# Tuning a minibinder against a HicB family antitoxin

The target is a bacterial HicB family antitoxin from a type II toxin-antitoxin system.

Target sequence: MTDAARYPAQVFWTDQDEGFVAVAVDLPGCSAFGESQQEAINELQNAIRAWIKAATEAGNSIPDPSKPVEQSPHSGKLLLRMPKALHSKLAASAVAESVSLNQYIIYLLTQSQTERSLKSRSAKTSRVA

Starting binder sequence: MTYKELFKLQRKAIDAVEEFLGFYSIAKKSEGEEKKKAIEEMKKLQKEMEELFEEREKNGNKLSYPLGFMEFLVNLSKDKIKELEQ

Folding the sequences together gives this model.
């Protein structure tokens, strides 16, 4: 049984009520209101507990709490510059596989990275893209 | 309806569903008259939840975030009563 406090909450000011709406981003329809952020979060925890209890009785799966976005020193974005001939070959291969150029490049990089990991490197650290 | 007013309805619906599930547990473990009495209490609570949801619906789409939790509670309560009366 997952503690209600482990679910991420988004808390918003609303001018209409001059107060705060708290939303459990992982639990559809689960929200609450308070006149302070603390009150809204407390009421949201009550709503989360009720949501989980009701979903359990319905036989529904209960979403796990979302993890925070991991802060990586690398954004996952980069600019590649390459010879025209390589670019042309990659583009033709991507068309042949019915995928985007970006998808095809990612496939090749992942495959190569995995193969290098299996040759006596720590596979776990090398498999993270 | 404001979020303040909606939250009061939601709190009542949450209290009702907790009591409803208590009677549901009794009904699943019981036979005969005890089961029938538990189902009768469940029906009263389902009606209460339905009335709370209908009061929410009278106020239309004024709120920015959909609050589908009360509708889910009404549907859950109806389904559990049907299950027991099969």

All structures and outcomes here are model predictions, and none has been checked by experiment.

## 1. T2→Y and Q10→L

The first variant pairs T2→Y with Q10→L. In the starting binder, T2 only grazes target D17, while Q10, on helix 1, hydrogen-bonds to the backbone of target S31.

Predicted binding is reduced, and the starting design remains the current lead. The variant has no reliable modelled pose. Leucine cannot make glutamine's side-chain hydrogen bond, a plausible cost, though the tyrosine may also contribute.

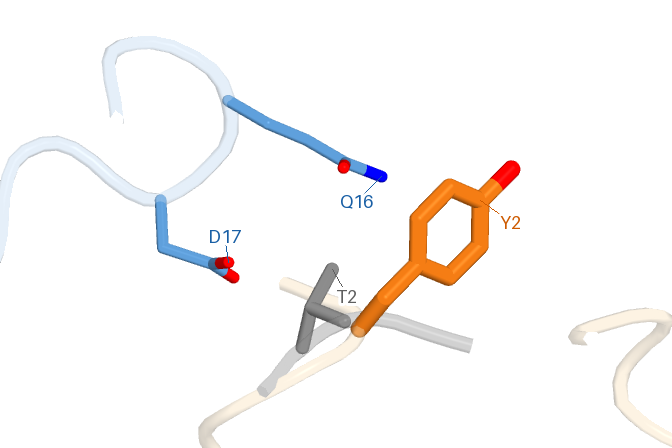
T2→Y overlaid on the starting pose near target Q16 and D17, with the old side chain gray, the new one orange and target residues blue. Dashes in these pictures mark polar contacts in a single prediction; the discussion ignores those that don't recur across predictions.

## 2. R11→Y

Binder R11, also on helix 1, forms a salt bridge with target E43. R11→Y puts a neutral aromatic ring in its place.

The variant underperforms in silico and is dropped. The model cannot place it with confidence. A likely reason is that tyrosine offers no positive charge to pair with the target's glutamate.

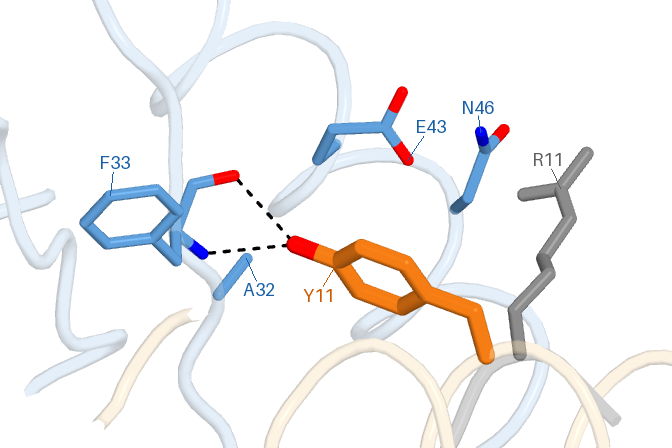
R11→Y beside target A32, F33, E43 and N46.

## 3. L73→F and K80→I

L73→F and K80→I both fall on helix 3. Binder L73 brushes target A54, and binder K80 lies against target E57 while hydrogen-bonding to its backbone.

The pair is predicted to be damaging and is not kept. No dependable pose emerges. Isoleucine lacks the amino group for that hydrogen bond, and phenylalanine could crowd the target helix, but the effects cannot be separated.

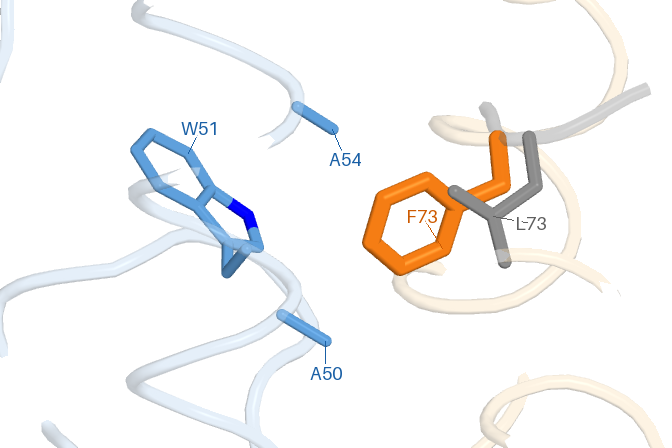
L73→F with target A50, W51 and A54.

## 4. I14→N and Y65→K

I14→N makes a hydrophobic helix 1 position polar, where the isoleucine rests on target A47 and A50. Y65→K replaces a binder loop residue that only skims target V21.

Predicted binding is improved, making this the current lead. Binder N14 still meets target A50, while K65 has no lasting target contact. The binder shifts: its T2 now touches target Q16, and both T2 and the K4 backbone hydrogen-bond to target D17. In exchange, binder Y3 leaves target F33, and binder Q10 loses its bond to target S31. The gain may come from this reseating, though neither mutation can be credited alone.

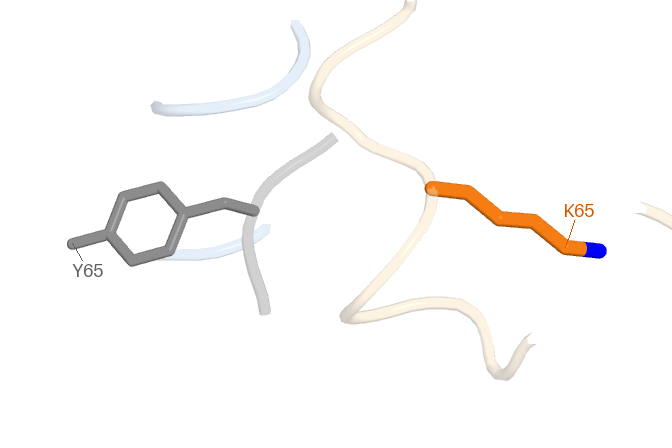
Y65→K with the old binder overlaid on the new pose, and no target residue near enough to draw.

## 5. L21→A and F69→I

This variant shrinks two hydrophobic side chains through L21→A and F69→I. Binder L21, on helix 1, leans on target K53 and E57. Binder F69, on helix 3, sits against target G29, W51 and A54.

It underperforms the current lead in silico by a wide margin and is discarded. With no trustworthy pose, the explanation is tentative: alanine may be too short to reach its partners, and isoleucine may replace a flat ring poorly beside tryptophan.

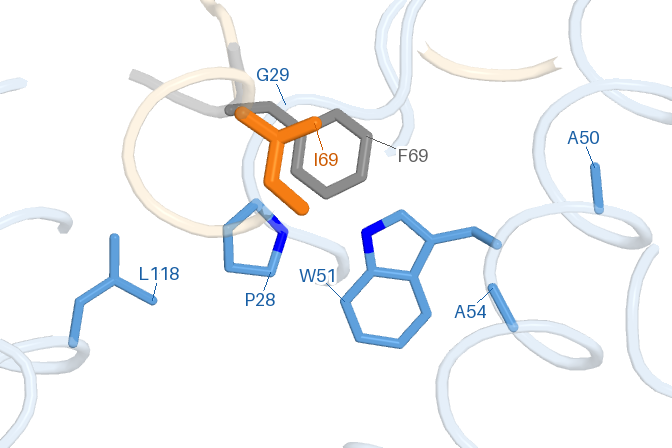
F69→I among target P28, G29, A50, W51, A54 and L118.

## 6. R11→E

R11→E reverses the charge of the binder arginine that pairs with target E43.

Predicted binding is sharply reduced, so R11 stays. The model finds no convincing arrangement for the complex. Glutamate would set one negative charge against another, and together with the tyrosine result, this suggests that the site favors a positive partner.

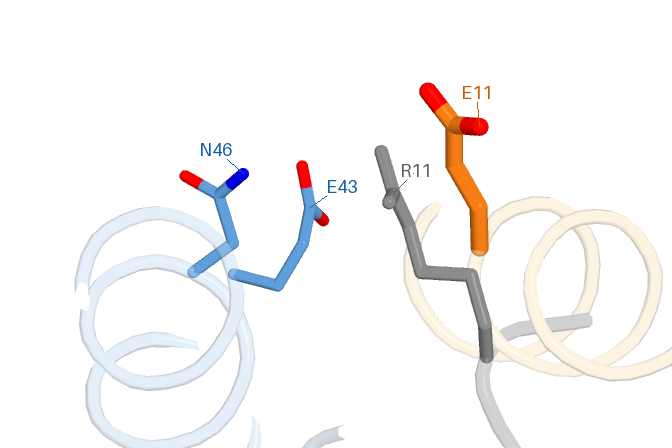
R11→E with target E43 and N46.

## 7. F7→H

On helix 1, binder F7 lies against target A32 and F33. F7→H substitutes a smaller ring bearing polar nitrogens.

The mutation is predicted to be advantageous and joins the current lead. H7 retains both contacts, hydrogen-bonds to the backbone of target F33, and both touches and hydrogen-bonds to target E43. As the pose adjusts, binder G68 forms a backbone-to-backbone hydrogen bond with target G29, and binder F69 meets target C30. Histidine probably suits this spot because it preserves ring packing while satisfying polar groups that phenylalanine cannot.

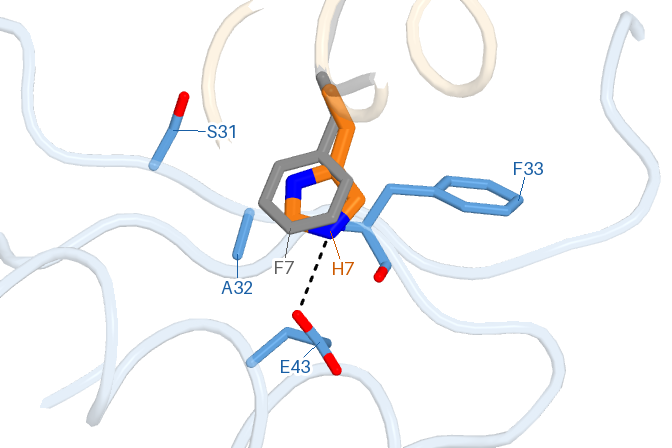
F7→H surrounded by target S31, A32, F33 and E43.

## 8. H7→R

H7→R exchanges that histidine, with its contacts to target A32, F33 and E43, for a long, positively charged side chain.

The change is predicted to be severely damaging, and H7 is retained. The variant's pose is uncertain. Although target E43 is nearby, charge alone seems insufficient: arginine probably cannot fit and form hydrogen bonds where the compact ring does.

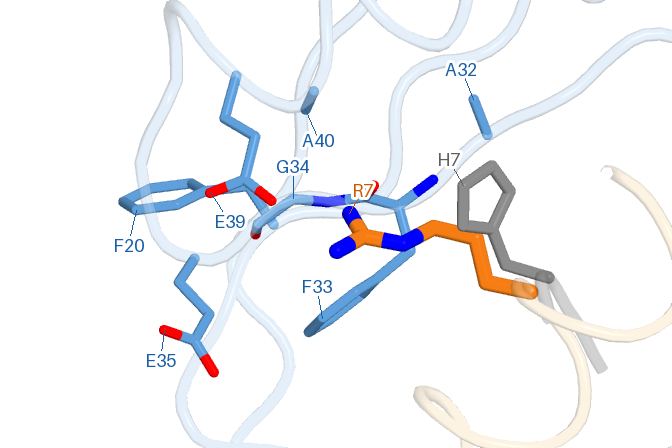
H7→R overlaid on the earlier pose, with target residues including A32, F33, E35 and E39.

## 9. R11→K and G68→P

Here R11→K accompanies G68→P. In the current lead, R11 pairs with target E43 and also touches and hydrogen-bonds to target N46. Binder G68, on helix 3, makes the backbone bond to target G29.

The variant underperforms in silico, and neither mutation is kept. K11 preserves the salt bridge but not the N46 contacts. P68, which has no backbone NH, makes no stable target contact. Binder H7 also loses its bond to target E43, and binder F69 moves from target C30 to G29 and A54. Lost hydrogen bonding may explain the result, with either mutation potentially responsible.

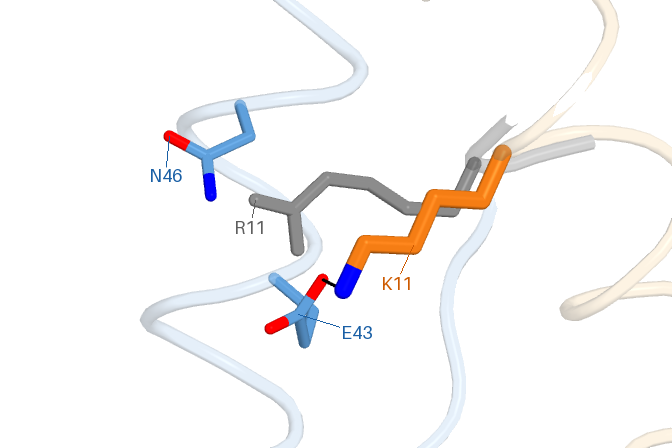
R11→K next to target E43 and N46.

## 10. N14→Q and L21→S

N14→Q lengthens the binder residue touching target A50. L21→S puts a small polar group where leucine meets target K53 and E57.

Predicted binding is greatly reduced, leaving the current lead in place. No clear pose is available to inspect. Both variants that shrink L21 fare badly, which hints that its bulk matters, but each carries a second mutation that could be the cause.

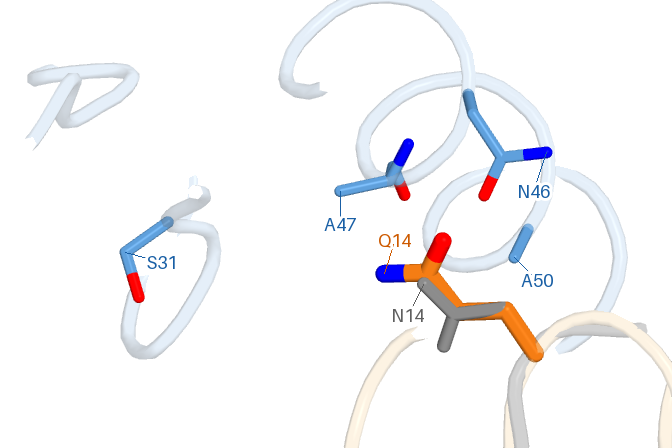
N14→Q overlaid on the earlier pose, with target S31, N46, A47 and A50.

## 11. E18→M

Binder E18, on helix 1, makes a salt bridge with target K53. E18→M replaces it with a flexible, uncharged side chain.

This variant outperforms the current lead in silico and takes its place. M18 settles against target A50 and K53, while the bond from binder G68 to target G29 and the contact from binder F69 to target C30 disappear. Exposed salt bridges often contribute little because water competes for both charges. Covering the alanine and the lysine's hydrocarbon stem may be worth more here.

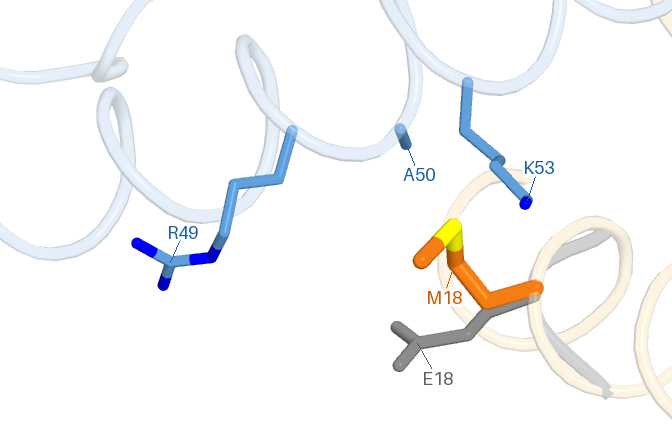
E18→M with the old binder overlaid on the new pose, beside target R49, A50 and K53.

## 12. Y3→I and L67→V

Y3→I and L67→V introduce smaller, branched side chains. Binder Y3 rests on target F12, T14 and V21, and its backbone bonds to target D17. Binder L67, in a loop, touches target G29.

The pair is predicted to be tolerated, but brings no clear gain and is not adopted. I3 keeps only the backbone bond, and V67 meets target Q111. In the shifted pose, binder H7 trades its packing and hydrogen bond with target E43 for similar ones with S31, and binder L63 reaches target Y104. The new contacts may offset those lost.

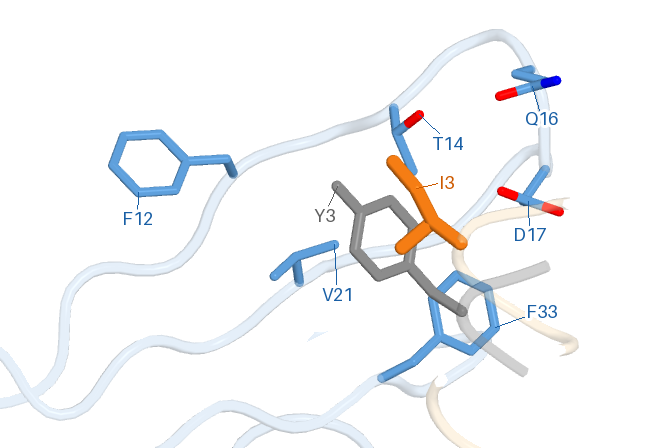
Y3→I with target F12, T14, Q16, D17, V21 and F33.

## 13. L21→F

L21→F enlarges the binder leucine lying against target K53 and E57.

Predicted binding is essentially unchanged, and the current lead keeps its leucine. Phenylalanine touches the same residues, suggesting that leucine already covers the useful nonpolar surface of their side chains.

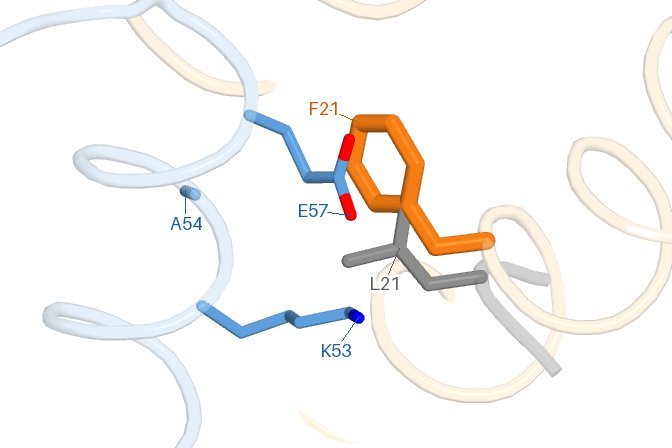
L21→F alongside target K53, A54 and E57.

## 14. L63→Y

Binder L63 sits in a loop and contacts target Y107. L63→Y gives it an aromatic ring and a hydroxyl.

The variant performs about as well in silico as the current lead and is not carried forward. Y63 makes no persistent target contact, so the leucine's contact probably contributes little.

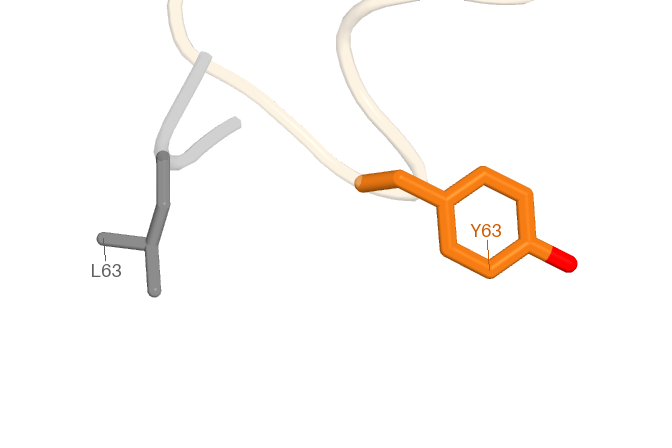
L63→Y with the old binder overlaid on the new pose, and no target residue within drawing range.

## 15. L21→F and M49→L

L21→F returns at the position facing target K53 and E57, now with M49→L. Binder M49, on helix 2, has no regular contact with the target.

Together they are predicted to be tolerated, and the current lead stands. F21 keeps leucine's partners, L49 stays off the interface, and binder F72 loses touch with target A55. That loss appears to cost little.

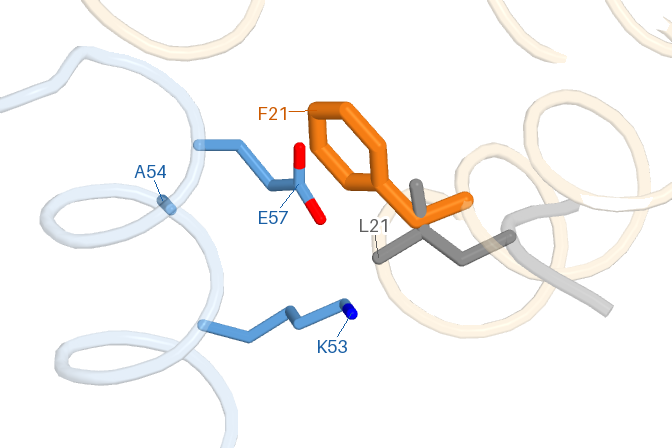
L21→F in the double variant, with target K53, A54 and E57.

## 16. L21→Y

L21→Y places a hydroxyl-bearing ring where the binder's leucine meets target K53 and E57.

Predicted binding is reduced, so the mutation is left out. Y21 touches the same residues, but the pose shifts: binder Y24 reaches target E57, and binder F72 leaves target A55. The previous variant loses that same contact without penalty, so the contacts do not readily explain the drop. Since phenylalanine is tolerated, the hydroxyl may be awkward to accommodate.

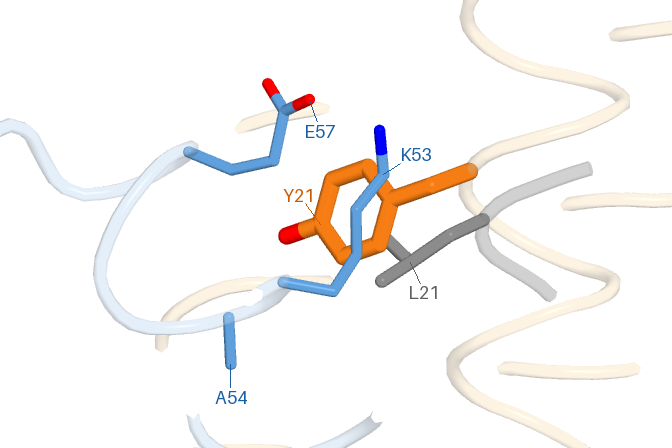
L21→Y beside target K53, A54 and E57.

## What this target wants from a binder

The best design overall is variant 11, which carries F7→H, I14→N, E18→M and Y65→K. It far outperforms the starting design in silico, and its interface is modelled with confidence.

Final binder sequence: MTYKELHKLQRKANDAVMEFLGFYSIAKKSEGEEKKKAIEEMKKLQKEMEELFEEREKNGNKLSKPLGFMEFLVNLSKDKIKELEQ

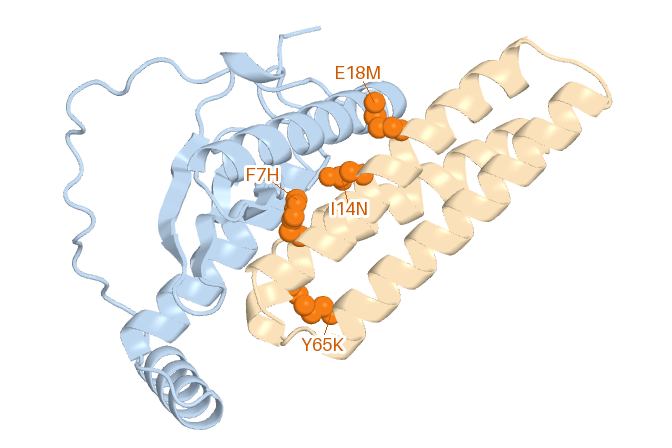
The final complex, with the target pale blue, the binder pale orange and side chains that differ from the start as orange spheres.

On binder helix 1, the predictions favor a compact, hydrogen-bonding histidine at position 7, facing target F33 and E43, and an arginine at 11 that reaches target E43 and N46. Farther along, they favor nonpolar side chains: methionine at 18 against target A50 and K53, and leucine or phenylalanine at 21 against target K53 and E57. Asparagine at 14 and lysine at 65 are supported only as a pair.

Elsewhere in the modelled interface, binder residues 2 to 4 hydrogen-bond to target D17. On helix 3, hydrophobic F69, F72 and L76 cover the target patch formed by W51, A54, A55 and A58, while binder K80 bonds to the backbone of target E57. No variant isolates these positions, so their individual importance is less certain.

The predictions argue against tyrosine or glutamate at binder position 11, arginine at 7 and tyrosine at 21. Paired mutations also suggest caution about shrinking L21 or F69, or replacing K80 with a nonpolar residue. Overall, they favor polar partners around target E43 and nonpolar packing around target K53, even though both residues are charged.